# Side-chain replacements in a nanobody against a TIGR01244 family protein

The target was a TIGR01244 family protein from Tardibacter chloracetimidivorans, or possibly one domain of it. The site spanned a strand edge, neighboring helices and adjoining loops.

Target sequence: MFKKLDEKTFVAGQIAPADLAEARTTGITLVINNRPDGEAPGQPGGSEIEAAARAAGMDYAAIPVSGGFSMEQVEAMRTALESADGPVLAFCRSGTRSTNLWSLARASMGDSPQSLSEKAAAQGYDLSPLMGALTQLSSKS

Starting nanobody: QVQLVESGGALVQPGGSLRLSCAASGFISRFPLMRWYRQAPGKEREWVAGMFANIPSPSYEDSVKGRFTISRDDARNTVYLQMNSLKPEDTAVYYCNVKNRGDYWGQGTQVTVSS

The two are predicted to dock like this:
Amino acid sequence: MFKKLDEKTFVAGQIAPADLAEARTTGITLVINNRPDGEAPGQPGGSEIEAAARAAGMDYAAIPVSGGFSMEQVEAMRTALESADGPVLAFCRSGTRSTNLWSLARASMGDSPQSLSEKAAAQGYDLSPLMGALTQLSSKS
Amino acid sequence: QVQLVESGGALVQPGGSLRLSCAASGFISRFPLMRWYRQAPGKEREWVAGMFANIPSPSYEDSVKGRFTISRDDARNTVYLQMNSLKPEDTAVYYCNVKNRGDYWGQGTQVTVSS
């Protein structure tokens, strides 16, 4: 269910409040919601997920992504990743937006685009459309 | 290394307001995650509010939403908790916390809401 991108970061598609017990036992310390509220009928609200995460002893951040990515979102993701003292779980509808934003944030921290692409591909996520942006972010760090 | 010093706790009447401050020292100015906790006598420490440095939406425990506001002043290296419409249930020692690969805590400041 949770797909491990690196030692610190897991991604998933849409989670439910009940999944937060598993997240806690996996060692997750921070839940990052990359999905805007109201994208689909029956979608759990972000506030509902937050309440469950905090009840399980995890922190929570909402960094919603719709369409492209802004530098504000990349910096927010970097900040969230840097704040955590253990593994994080980021989710959206399918995990794709969360994986993409993770890769942009990691590149801004200096990770190589090739290494990021390999980690994402191992979990079924294709970063090839982002390689130009990843290269630029990685070179500026 | 972060050292945190809270101030601003006082005795106030119900309906009153206070602003708590948390001055940080001993490091470069950015805090990735800042939180306020409180602990009433005989109770466990509970989370009250939190904010990430670059995420515009602060978070609040349900019972304080609309009454409390967390904020930061990076130039002064300080975190604030503005507390309005105070209730006796808000009586507690309030702790500032910074999370950066571990937890850093201040000593706490006492807030007492009583007539």

All structures and binding effects here were computed, and none was tested experimentally. Residues are numbered sequentially along each chain, without an antibody numbering scheme.

On the target, A61, I63, A76 and A80 offered nonpolar surface, while E50, R54, D59, E82 and D85 supplied charge. The binder approached with all three CDR loops and framework residue W47. Each round altered the best design so far, called the template, and was compared with it.

## Round 1: N54G

Binder N54, in CDR2, hydrogen-bonded to target T79. Its replacement with glycine tended to worsen predicted binding. The variant had no reliable pose, perhaps because glycine lacks the amide that made this bond.

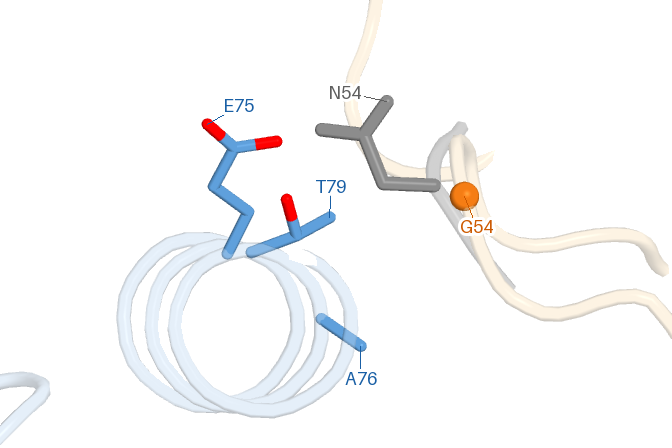
N54G near target E75, A76 and T79, with the old side chain gray, the new one orange and target residues blue. The close-ups each come from a single predicted structure, whose polar contacts are dashed; the text counts only contacts that most of the models share.

## Round 2: I55Y and G102N

Binder I55, in CDR2, rested against target I63 and A76, while G102, in CDR3, grazed target D85. Next to the template, this variant was predicted to bind worse. Its placement was uncertain. Tyrosine may have fitted the nonpolar patch poorly, but the two effects could not be separated.

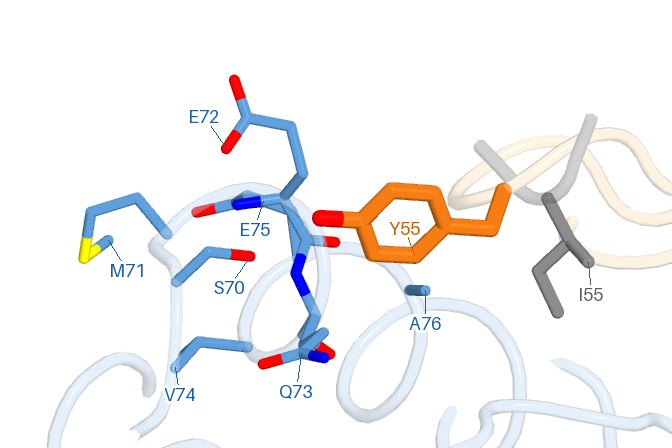
I55Y, overlaid on the template's pose, beside target residues S70 through A76.

## Round 3: L33H and R101S

Binder L33, in CDR1, lightly touched target D59 and S83, and R101, in CDR3, brushed target E82 and D85. With histidine and serine in their places, predicted binding suffered. No dependable pose emerged, and such faint original contacts did not explain the loss.

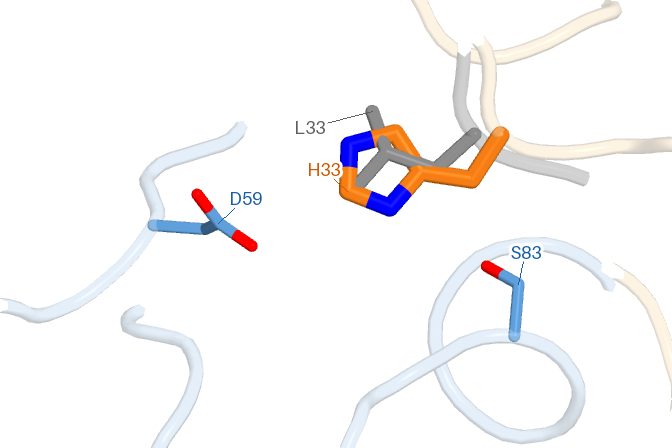
L33H with target D59 and S83.

## Round 4: S59P

Binder S59, in CDR2, hydrogen-bonded to target E50. Under S59P, computed affinity went down. The variant could not be placed with confidence. Proline removes the hydroxyl and restricts the backbone, and either could have mattered.

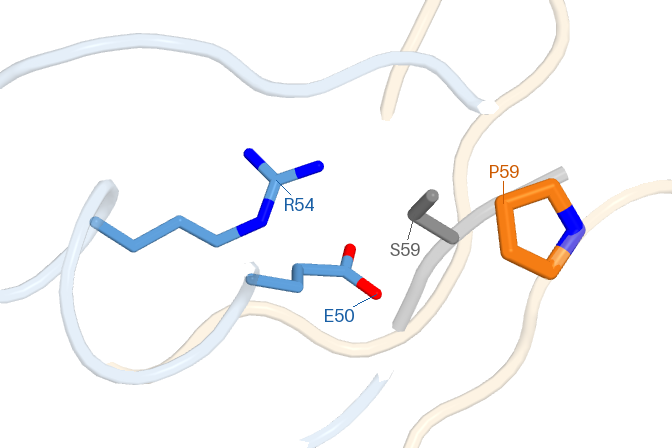
S59P with target E50 and R54.

## Round 5: I55G and R101N

Binder I55 covered target I63 and A76, and R101 lay at the fringe of target E82 and D85. Glycine and asparagine together seemed to hurt predicted binding. The pose was unresolved. Glycine probably left the nonpolar patch bare, although R101N may also have contributed.

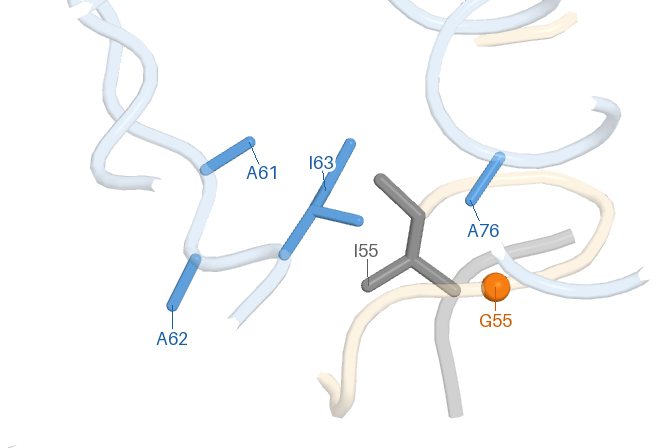
I55G with target A61, A62, I63 and A76.

## Round 6: N54Y and N100H

Binder N54 bonded to target T79, whereas N100, in CDR3, had no consistent partner. The paired replacements tended to weaken modeled binding. No trustworthy pose was found. Losing the amide was a plausible cause, though N100H was not tested alone.

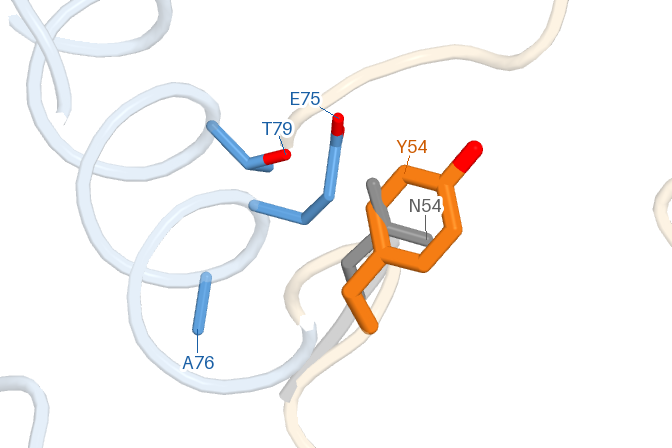
N54Y with target E75, A76 and T79.

## Round 7: I55W

Here the binder isoleucine lying on target I63 and A76 was the only residue replaced. The tryptophan variant was expected to bind less well than the template. Its position was doubtful. Since tryptophan is also hydrophobic, the patch probably required a particular size and shape.

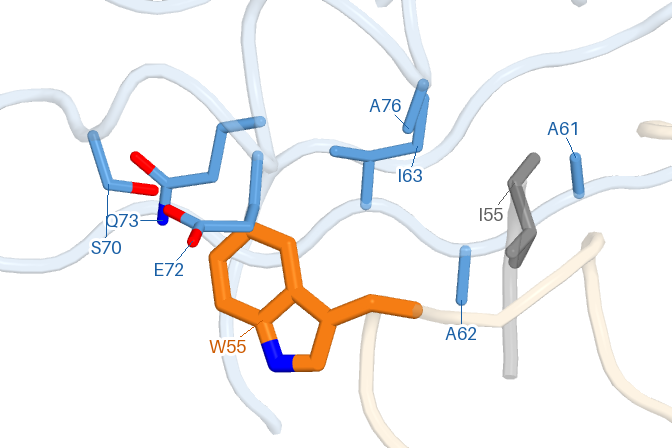
I55W near target I63, E72, Q73 and A76.

## Round 8: N54I

Binder N54, the partner of target T79, became isoleucine. Predicted binding suffered, and no convincing pose remained. Tiny, aromatic and branched replacements had all fared poorly here, suggesting a need for a compact polar group.

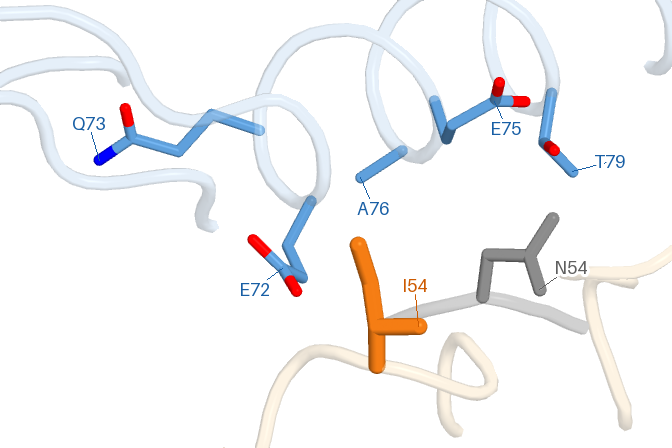
N54I near target E75, A76 and T79.

## Round 9: P32L and R101G

Binder P32, in CDR1, leaned on target S83, and R101 only skimmed target E82 and D85. Under these replacements, computed affinity rose greatly, and the variant became the template.

Binder L32 lay against target T79, E82 and S83, while G101 had no persistent contact. Leucine's longer side chain plausibly covered more of the helix, and glycine may have let CDR3 settle. Neither replacement was isolated, so the gain belonged to the pair.

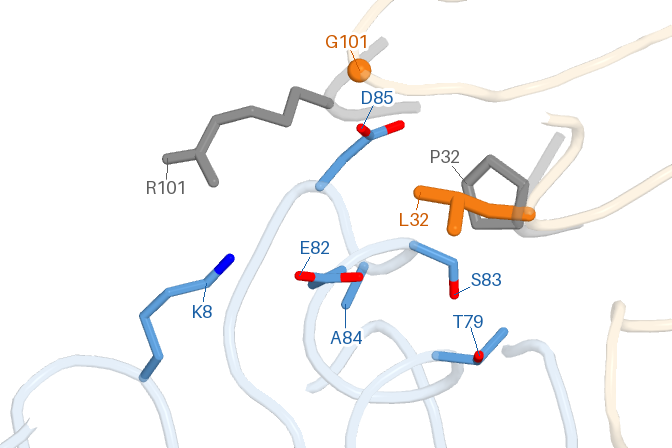
P32L and R101G near target T79, E82, S83 and D85.

## Round 10: F52W

Binder F52, in CDR2, sat against target A61, T79, A80 and S83, between strand and helix. Tryptophan seemed to hurt predicted binding severely. No reliable pose resulted, perhaps because the larger ring system fitted this space less well.

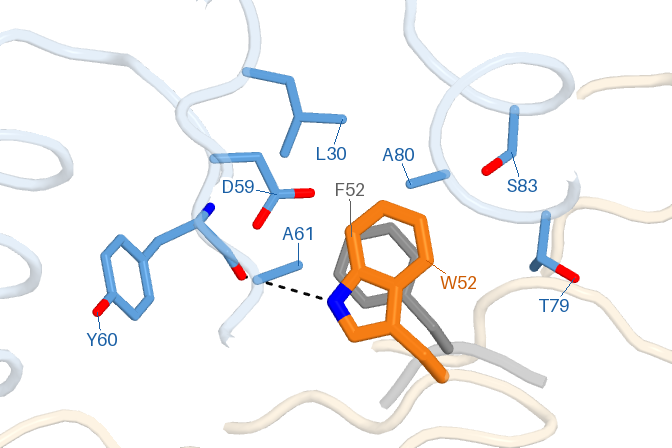
F52W near target A61, T79, A80 and S83.

## Round 11: N54Y

Binder N54 still hydrogen-bonded to target T79 in the new template. Tyrosine, now introduced alone, made predicted binding far worse. The variant's placement was uncertain, again suggesting that a bulky phenol could not substitute for the short amide.

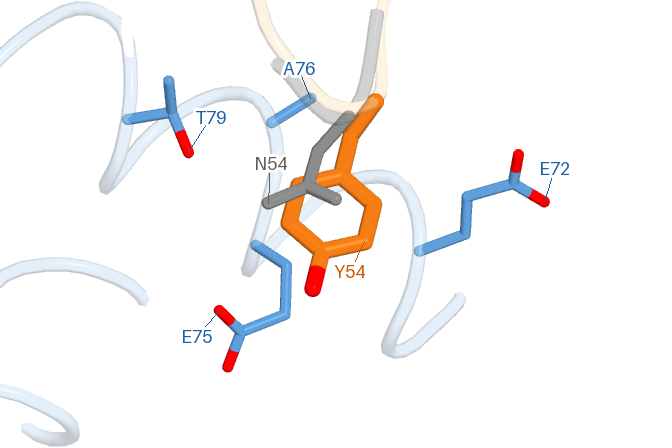
N54Y with target E72, E75, A76 and T79.

## Round 12: F52I and I55W

Binder F52 contacted target A61, T79, A80 and S83, and I55 contacted target I63 and A76. Next to the template, the double variant was predicted to bind far worse. It lacked a credible pose. I55W had already been unfavorable alone, so the share owed to F52I was unknown.

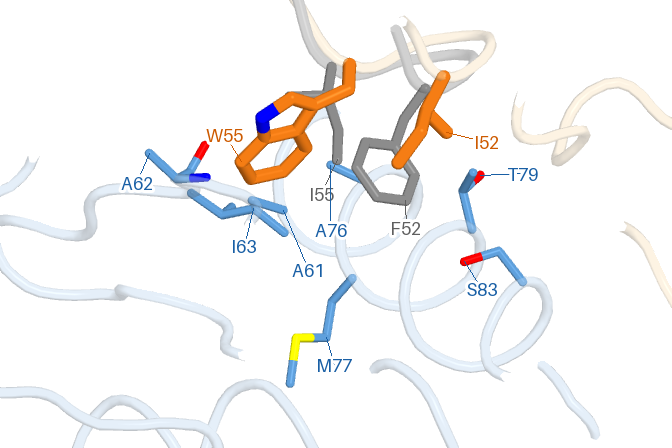
F52I and I55W, overlaid on the template's pose, near target A61, I63, A76 and T79.

## Round 13: D103S

Binder D103, in CDR3, sat close to target D85, another negative charge. With serine there, predicted binding improved, and D103S was carried forward. The serine made no lasting target contact, so the benefit probably came from relieving repulsion.

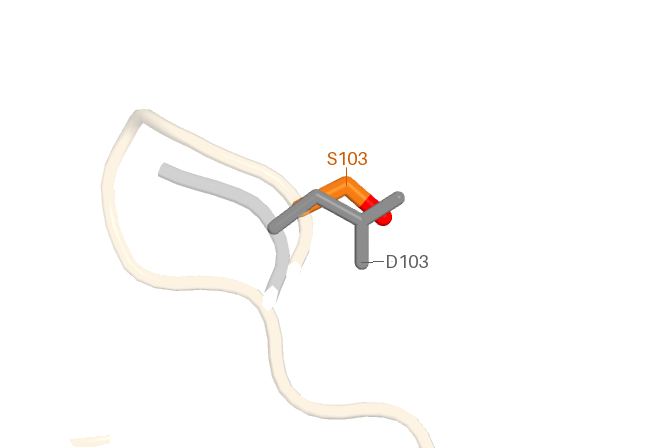
D103S, with no target residue close enough to be drawn.

## Round 14: F52W

In the template carrying S103, binder F52 still touched target A61, T79, A80 and S83. Under F52W, computed affinity fell.

This time a pose was obtained. Binder W52 met target L30, A61, A80 and S83 and hydrogen-bonded to the backbone of target Y60. Binder K99 gained a bond to the backbone of target S83 but stopped packing against target D85. The larger ring may have shifted the interface at a cost that the new bonds did not repay.

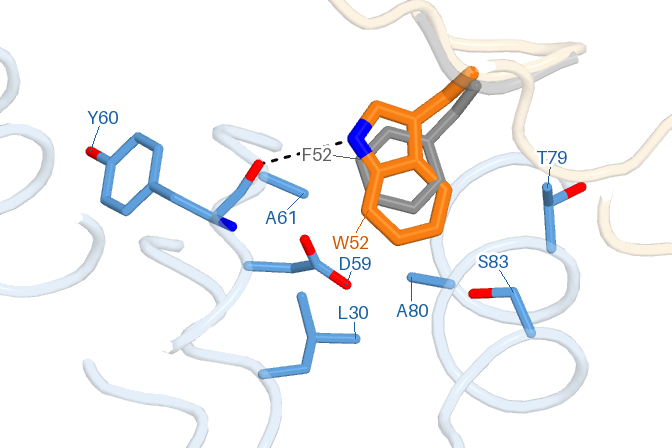
F52W near target L30, Y60, A61, A80 and S83.

## Round 15: R30F and F52V

Binder R30, in CDR1, had no regular target contact, while F52 lay between the target's strand and helix. Together, the replacements seemed to hurt predicted binding badly. The pose was indeterminate. Valine was probably too small to span that space, although R30F could have shared the blame.

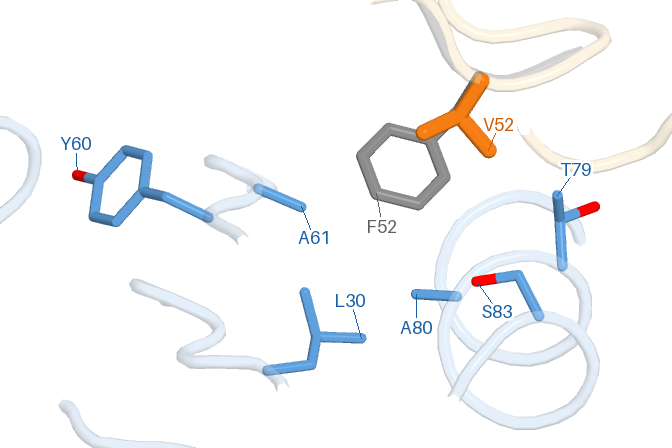
F52V, overlaid on the template's pose, near target Y60, A61, A80 and S83.

## Round 16: P58K

Binder P58, in CDR2, made no sustained contact with the target. Lysine there tended to improve predicted binding and was kept in the template.

The lysine had no steady partner either, but other binder residues changed their contacts. L33 settled against target D59, S59 hydrogen-bonded to target R54, and F52 gained target Y60 while leaving target S83. The effect was probably indirect, through a less constrained backbone or added positive charge near an acidic site.

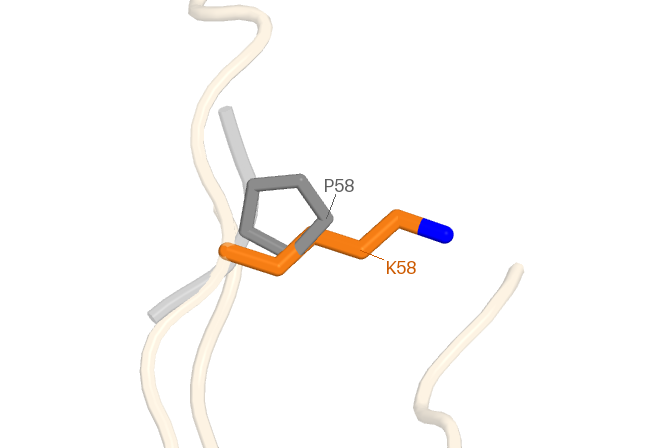
P58K, with no target residue near enough to be shown.

## Round 17: F52W and N100T

Binder F52 now rested on target Y60, A61 and A80, and N100 grazed target E82 and S83. This variant was expected to bind worse than the template, so neither replacement was kept.

Binder W52 made the same contacts as in round 14, K99 again bonded to the backbone of target S83, and T100 had no stable partner. Binder R30 formed a salt bridge with target E82 but approached the like-charged target R78. Binder L33 and R35 no longer packed against target D59, and binder S59 lost its bond to target R54. These losses may have outweighed the gains, though the part played by N100T was unclear.

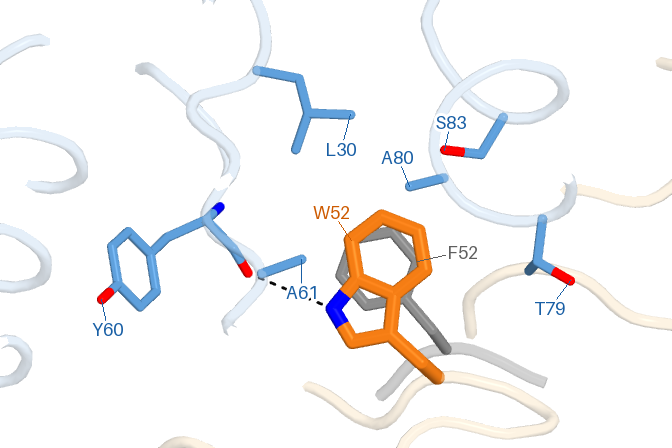
F52W with target L30, Y60, A61, T79, A80 and S83.

## The resulting design

The best design carried P32L, R101G, D103S and P58K. It was predicted to bind far better than the starting nanobody, with a confidently modeled interface.

Final sequence: QVQLVESGGALVQPGGSLRLSCAASGFISRFLLMRWYRQAPGKEREWVAGMFANIPSKSYEDSVKGRFTISRDDARNTVYLQMNSLKPEDTAVYYCNVKNGGSYWGQGTQVTVSS

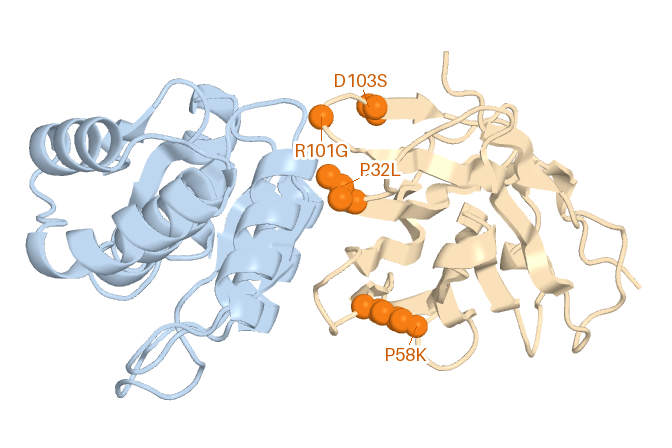
The whole final complex, with the target pale blue, the binder pale orange and side chains that differ from the start as orange spheres.

## What the target wanted from a binder

The predictions favored a closely fitted nonpolar center, with binder F52 on target Y60, A61 and A80, and binder I55 on target I63 and A76. Binder L32 covered the target helix at T79, E82 and S83. Its companion G101 made backbone hydrogen bonds to target E82 and S83 in the final model.

Around this center, the models favored short polar side chains, with binder N54 bonding to target T79 and binder S59 to target E50 and R54. Positive residues met the acidic edge, where binder R35 paired with target D59 and binder K99 with target D59 and D85. Binder L33 rested on target D59 and binder W47 on target R54. The roles of R35, W47 and K99 were inferred from contacts alone, since none was replaced.

The predictions argued against resizing binder F52 or I55, removing the amide of binder N54, or placing an acid near target D85. They also favored lysine over proline at binder position 58, and serine over proline at 59.